Biochemist: How does a small protein grip a helical surface rich in leucine, methionine, phenylalanine and alanine while satisfying the polar side chains among them? The target is a phasin family protein from an unclassified Aquisalimonas, possibly just one domain.

Target: MTDQTLTQIQKQLDAMIASPARICSGLMLDHFEQLWTLQCEAARAYTTASLECTRAALDISNPTDIQAYVDNQRRLASKLSELAKNDADTVASLNQTFVLKAQEVAGESARSMSRAAEDGVRQLISAAEQNARSASGVAGQAG

Starting minibinder: NPEAKIIAIFATTTTTDITKVAPLLGLADDGGDPIDVLRALVDLSNSNTDFLRRALKADDDDDEDELEDLLDEL

Backbone model:
């Protein structure tokens, strides 16, 4: 009984600590995956635009082409600027969601630790009472 | 070129967020206290969000001097 009680308390404490660590790690990995996905899509868009600029510049062969190039560059810059602002809004939203989830995990971890500590104290008191009862019985037999 | 400044600010800030998140995940895996790592990520997230909102406001106000100041902070 005493060995089983100590093992149960240790197992419960490990689960309380390991469970918050697993939840925090999962939250961090999900956040990284979302940011990484956004970064990859953004990098593709910026690279595609850079290649379009370069190819358009190579197609300039006379003065008339210069005006069309300038117009296309203005269109592309405006499109990339809007994409960058949308990406910034998305990052801000992902960060806000992450902060809210992180605060929830921190609060639940604190409540879980308080419950585990209370339960552990109760189990230790119960084990001490059982040991005292056993020791009293042994002393009674010896005496 | 205000559009180039805006693109550079947002692209760099997004990249910086990724660059700083990955090492913090490594610390959590190497036995660092997950709550401390989580707090560091929250602080990074709040800081980057504040920076991005300053940039969005500066762009809405057509404040090219503020955009240049923000670019210099990166």
């Amino acid at each position: 009984m005493t060995d089983q009680t100590l093992t149960q308390i240790q197992k419960q404490l490990d689960a309380m600590i390991a469970s918050p660590a697993r939840i925090c790690s999962g939250l961090m990995l999900d956040h990284f995956e979302q940011l990484w996905t956004l970064q990859c899509e953004a990098a593709r868009a910026y690279t595609t635009a850079s290649l379009e600029c370069t190819r358009a510049a190579l197609d300039i062969s006379n003065p008339t082409d210069i005006q069309a190039y300038v117009d296309n560059q203005r269109r592309l810059a405006s499109k990339l600027s809007e994409l960058a602002k949308n990406d910034a809004d998305t990052v801000a939203s992902l960060n806000q969601t992450f902060v809210l989830k992180a605060q929830e995990v921190a609060g639940e971890s604190a409540r879980s630790m308080s419950r585990a500590a209370e339960d552990g104290v109760r189990q230790l008191i119960s084990a001490a009472e059982q040991n005292a009862r056993s020791a009293s019985g042994v002393a009674g037999q010896a005496g | 070129n205000p559009e180039a400044k805006i693109i550079a600010i947002f692209a760099t800030t997004t990249t910086t967020d990724i660059t700083k998140v990955a090492p913090l995940l490594g610390l959590a895996d190497d036995g660092g206290d997950p709550i401390d790592v989580l707090r560091a990520l929250v602080d990074l997230s709040n800081s980057n969000t504040d920076f991005l909102r300053r940039a969005l406001k500066a762009d809405d106000d057509d404040d090219e001097d503020e955009l240049e100041d923000l670019l210099d902070e990166l």

Structural biologist: The 74-residue binder lays two helices against that surface, combining nonpolar contact with hydrogen bonds and a salt bridge. All structures and outcomes here are computed predictions, not measurements.

Biochemist: Each round modifies the incumbent, the best design so far. What does L25R do? That helix 1 leucine rests on target M28 and F32.

Structural biologist: Predicted binding is weaker, and no reliable pose emerges. A charge probably suits this greasy patch poorly.

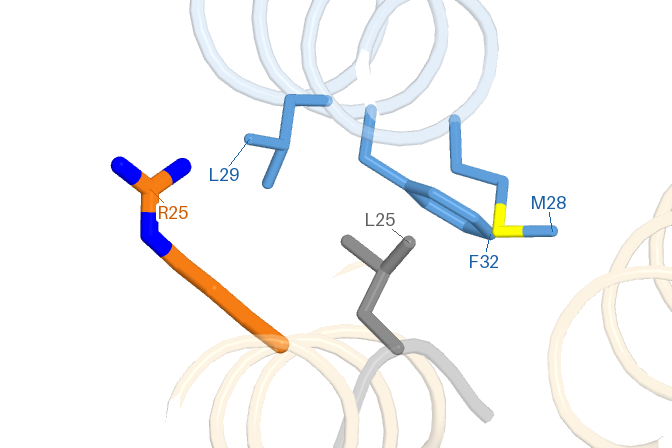
L25R beside target M28, L29 and F32, with the old side chain gray, the new one orange and target residues blue. Each close-up shows one of several predicted models, with close polar atoms joined by dashes; the text follows the consensus of the predictions, so the two can differ.

Biochemist: And F10V, where the helix 1 ring lies against target A84, K85 and A88?

Structural biologist: Predicted binding is much stronger, making this the incumbent. Valine keeps both alanines but leaves K85, and binder T14 gains a hydrogen bond to target Q39. The smaller side chain may let the helix seat better.

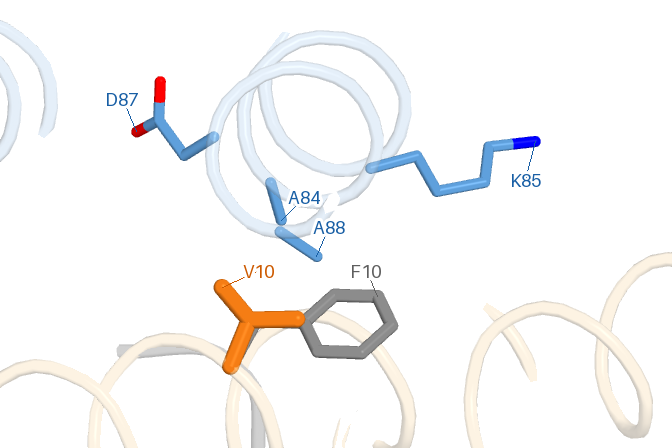
F10V with target A84, K85, D87 and A88.

Biochemist: What about L25Y+L38K+V42P? Binder L25 touches target M28 and F32; in helix 2, L38 meets target M28, F98 and A102, and V42 meets target V99.

Structural biologist: This is expected to be a far weaker binder, with no dependable placement. A buried lysine or a helix-breaking proline could be responsible, but the effects cannot be separated.

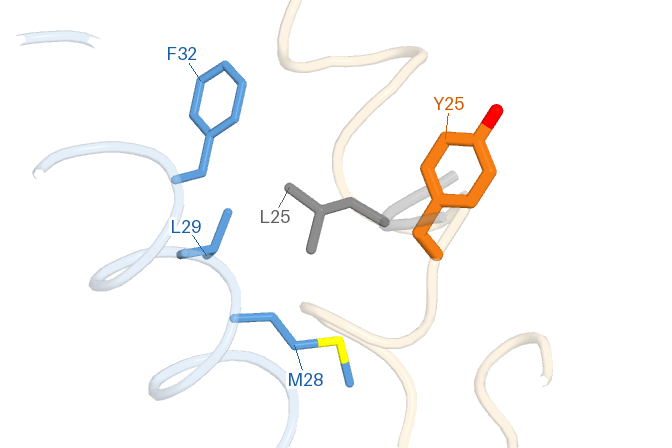
L25Y overlaid on the earlier pose, near target M28, L29 and F32.

Biochemist: Take E3K+V10G+S45R. Binder E3, early in helix 1, contacts target A77 and S81, V10 covers the two alanines, and S45 in helix 2 touches target N95.

Structural biologist: Predicted binding is much weaker, and the docking is uncertain. Charge reversal, a helix-loosening glycine and a bulky arginine are all plausible causes.

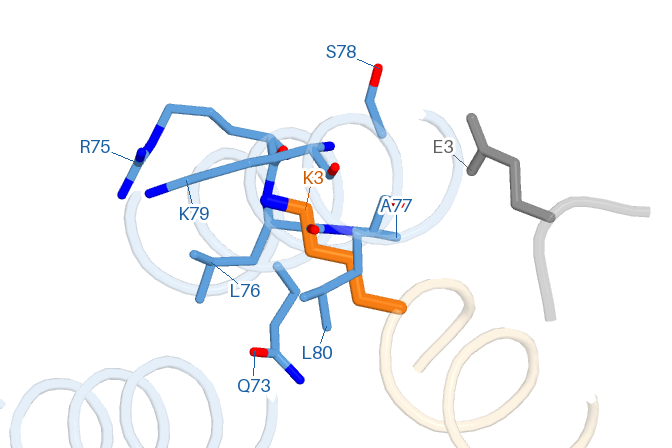
E3K overlaid on the earlier pose, near target L76, A77, S78 and L80.

Biochemist: Suppose that serine against target N95 changes alone, as S45Y?

Structural biologist: The variant is expected to be a weaker binder. Tyrosine reaches target H31, L35, N95 and F98, with a backbone hydrogen bond to N95. Those added contacts don't explain the loss, though the ring may crowd the interface.

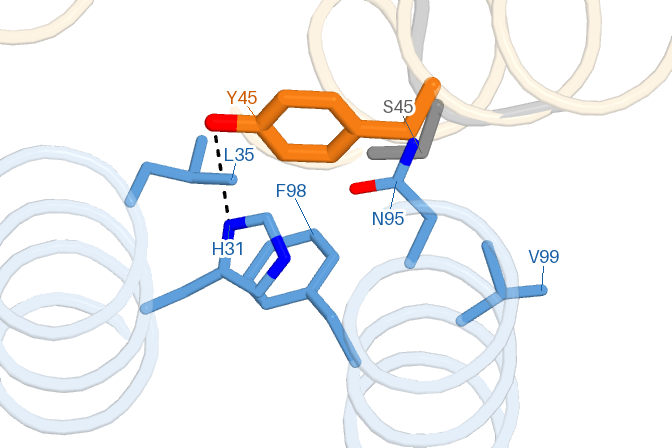
S45Y among target H31, L35, N95, F98 and V99.

Biochemist: How does E3K+L38A+L56M fare? Binder E3 meets target A77 and S81, L38 the patch around target F98, and L56, in helix 2, target K85, A88 and D89.

Structural biologist: Predicted binding is far weaker, without a trustworthy pose. Alanine may leave a hole at position 38, although either companion could contribute.

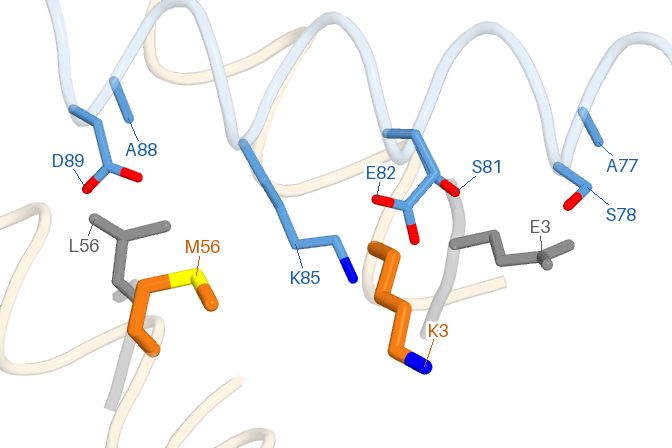
L56M and E3K overlaid on the earlier pose, with target A77, S81, K85, A88 and D89.

Biochemist: What if E3W alone replaces the glutamate beside target A77 and S81?

Structural biologist: Expect a much weaker binder. Its position on the target is unresolved, so I can only suggest that the large indole fits poorly against these small residues.

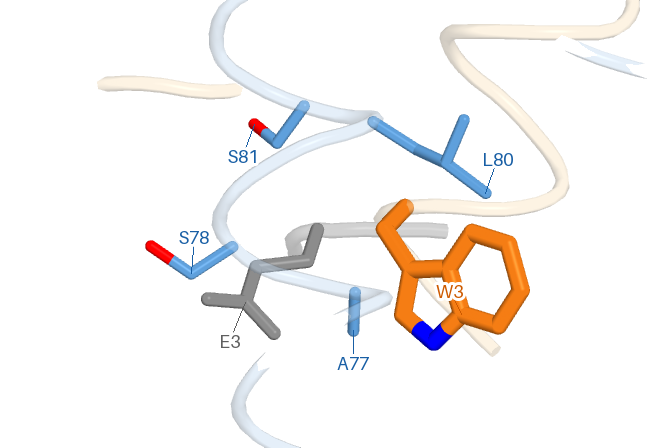
E3W near target A77, S78, L80 and S81.

Biochemist: And L56F, at the leucine contacting target K85, A88 and D89?

Structural biologist: Again predicted binding is much weaker, with no convincing arrangement. Phenylalanine is still hydrophobic, so its rigid, broad shape is the likelier problem.

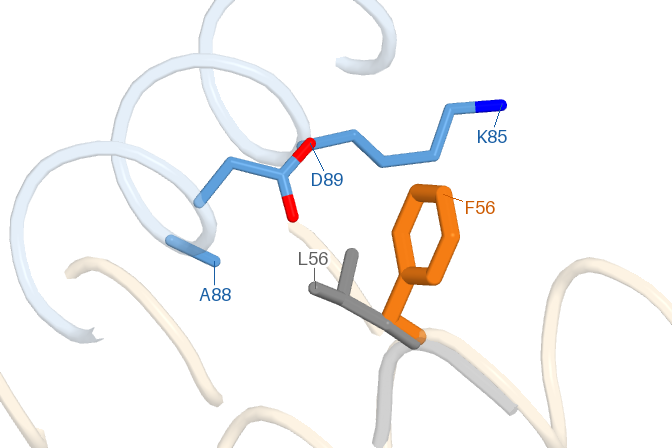
L56F overlaid on the earlier pose, beside target K85, A88 and D89.

Biochemist: Consider E3A+I18V+N46R. Binder E3 touches target A77 and S81, I18 in helix 1 sits against target F32, L35 and W36, and N46 in helix 2 grazes target V99.

Structural biologist: Together they give far weaker predicted binding. Alanine hardly reaches the glutamate's partners, valine retains the isoleucine's, arginine leans on V99, and binder D17 now meets target L35. Trimming two side chains may loosen the fit, but no substitution is isolated.

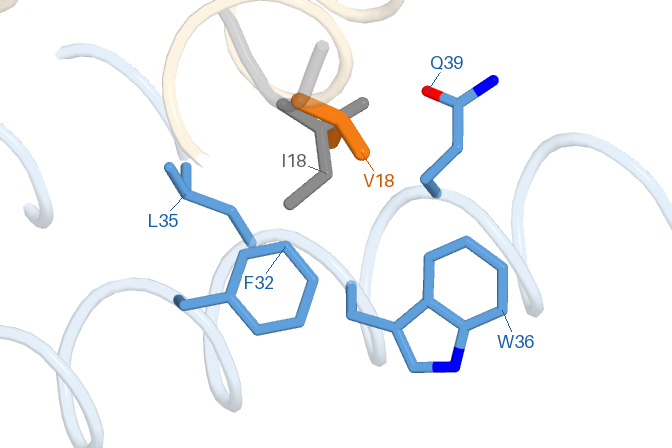
I18V with target F32, L35, W36 and Q39.

Biochemist: What happens with A28L? This helix 1 alanine has no consistent contact with the target.

Structural biologist: It is expected to be a stronger binder and becomes the incumbent, keeping F10V. Leucine reaches target S25 and M28, probably extending the nonpolar interface at its edge.

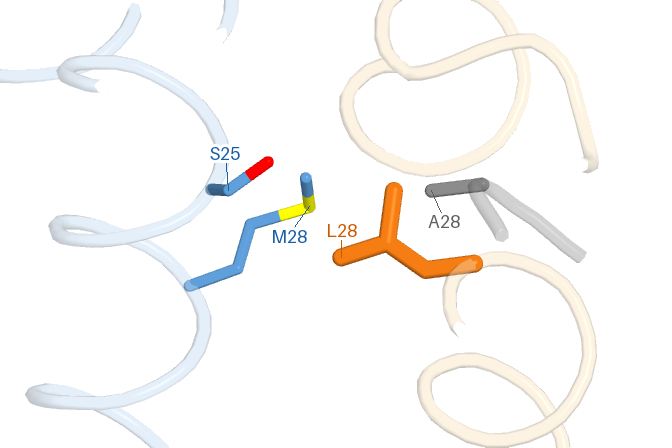
A28L beside target S25 and M28.

Biochemist: Then L38G? In this incumbent, that leucine touches target C24, M28, F98 and A102.

Structural biologist: Predicted binding becomes much weaker, and no pose is credible. Glycine probably both empties a hydrophobic site and destabilizes helix 2.

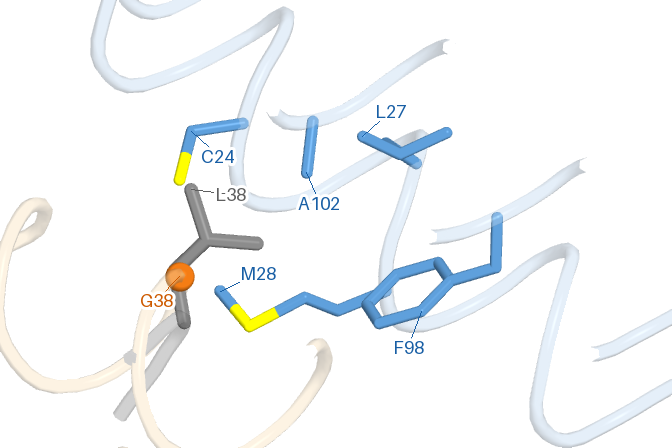
L38G overlaid on the earlier pose, with target C24, L27, M28, F98 and A102.

Biochemist: What of I7T+L38E+L52I? Binder I7 in helix 1 meets target L80 and S81, L38 fills the site just described, and L52 in helix 2 meets target A88 and V91.

Structural biologist: The combination is expected to be a far weaker binder, and cannot be placed with confidence. Burying a carboxylate at 38 would be costly, though the other substitutions may also disturb packing.

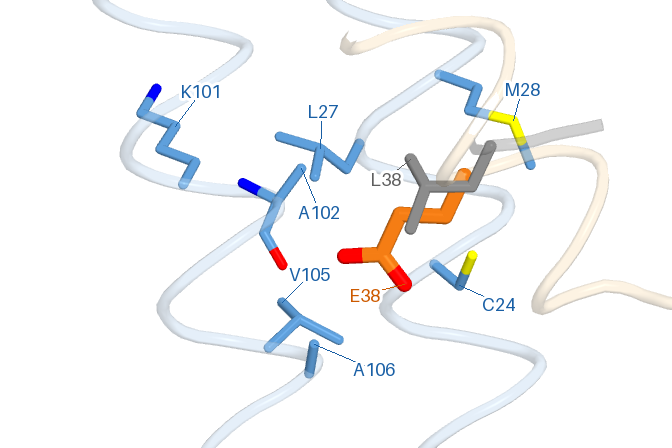
L38E overlaid on the earlier pose, near target C24, L27, M28, K101 and A102.

Biochemist: And E3M+T15A+L56D? Binder E3 contacts target A77 and S81, T15 in helix 1 hydrogen-bonds to target Q39, and L56 lies along target K85, A88 and D89.

Structural biologist: Much weaker predicted binding follows, with the geometry left uncertain. Alanine lacks threonine's hydroxyl, and aspartate could repel target D89, but the blame can't be apportioned.

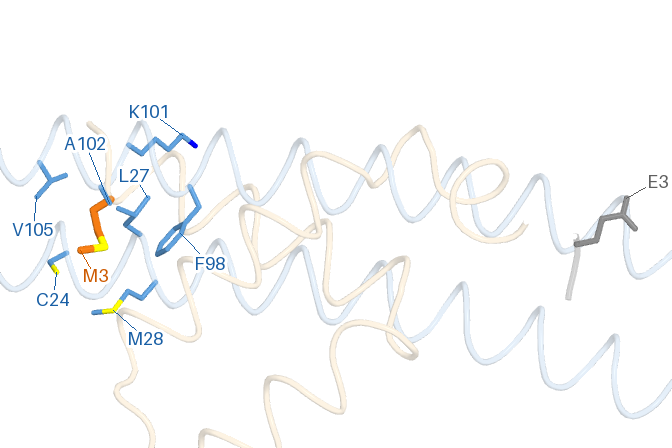
E3M overlaid on the earlier pose, with target C24, M28, F98 and A102.

Biochemist: Does E3D matter? It shortens the acid against target A77 and S81 by one carbon.

Structural biologist: Predicted binding is far weaker. Aspartate touches and hydrogen-bonds to S81 but loses A77, while binder A11 loses target Y46. Helix 1 may shift, though these changes hardly explain so large a drop.

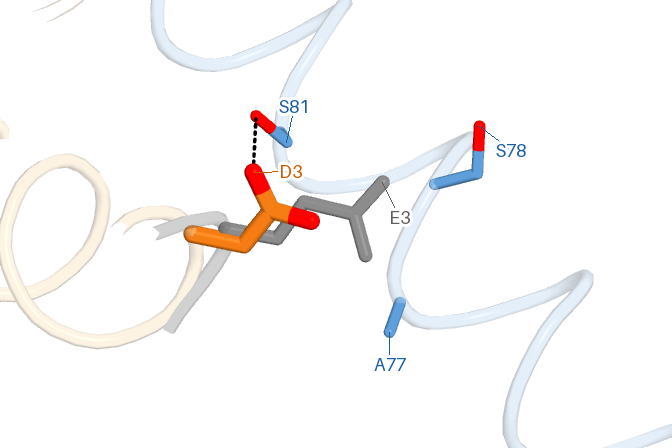
E3D with target A77, S78 and S81.

Biochemist: How about T14N, at the threonine that hydrogen-bonds to target Q39?

Structural biologist: That is expected to be a much weaker binder, lacking a well-defined pose. Asparagine can also form hydrogen bonds, so threonine's particular reach and shape probably matter.

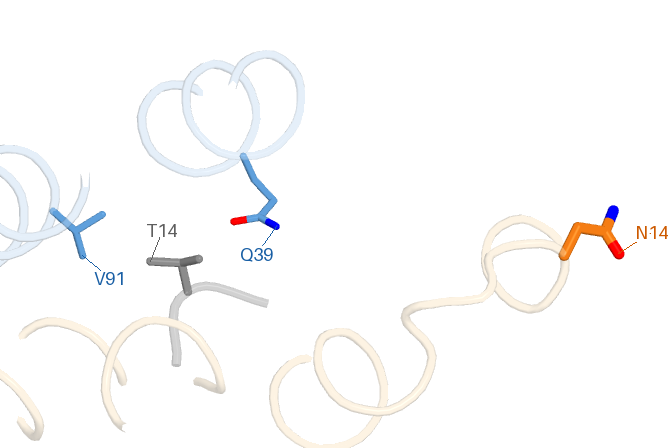
T14N overlaid on the earlier pose, near target Q39 and V91.

Biochemist: What does E3D+L41M+S45A do? Binder E3 touches target A77 and S81, L41 in helix 2 touches target M28 and F98, and S45 touches target N95.

Structural biologist: Predicted binding is stronger, and all three are carried forward. Aspartate hydrogen-bonds to S81 and here keeps A77. Methionine retains the leucine's partners, while alanine rests on N95 and makes a backbone hydrogen bond to it. Since E3D alone hurts, one or both companions apparently compensate, perhaps through methionine's flexibility or alanine's preference for helices.

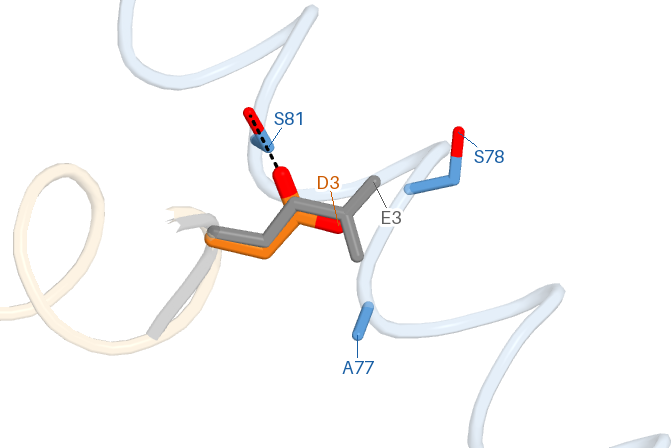
E3D beside target A77, S78 and S81.

Biochemist: Which design is best overall?

Structural biologist: That one, E3D+F10V+A28L+L41M+S45A. It has a confidently modelled interface and is expected to be a far stronger binder than the start.

Final design: NPDAKIIAIVATTTTTDITKVAPLLGLLDDGGDPIDVLRAMVDLANSNTDFLRRALKADDDDDEDELEDLLDEL

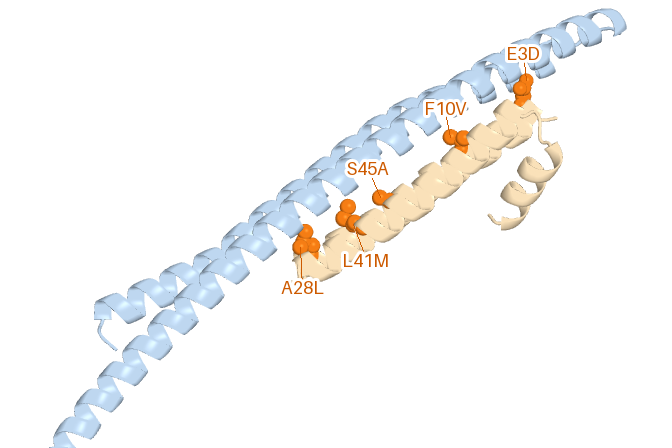
The whole final complex, with the target pale blue, the binder pale orange and side chains differing from the start as orange spheres.

Biochemist: So what does this target want from a binder?

Structural biologist: The predictions favor a continuous, closely fitted nonpolar surface. Binder I18, L25, L38 and M41 cover the patch formed by target M28, F32, L35, W36 and F98, and leucine at binder position 28 extends that coverage. Further along, binder I7, L52 and L56 supply aliphatic contacts, with a compact valine at 10 facing the target's alanines. Position 45 appears to suit a small residue.

Polar partners complete the modelled interface: binder T14 and T15 with target Q39, binder T49 with target N95, binder R53 with target Q96, and binder D59 with target K85. Of those binder residues, only T14 is varied alone. Position 3 keeps an acid, but aspartate is favored only alongside L41M+S45A.

The predictions argue against arginine at binder position 25, glycine at 38, asparagine at 14, and the aromatic rings tried at 3, 10, 45 and 56. They favor added bulk where there is unused room, as at 28, and a snug side chain elsewhere.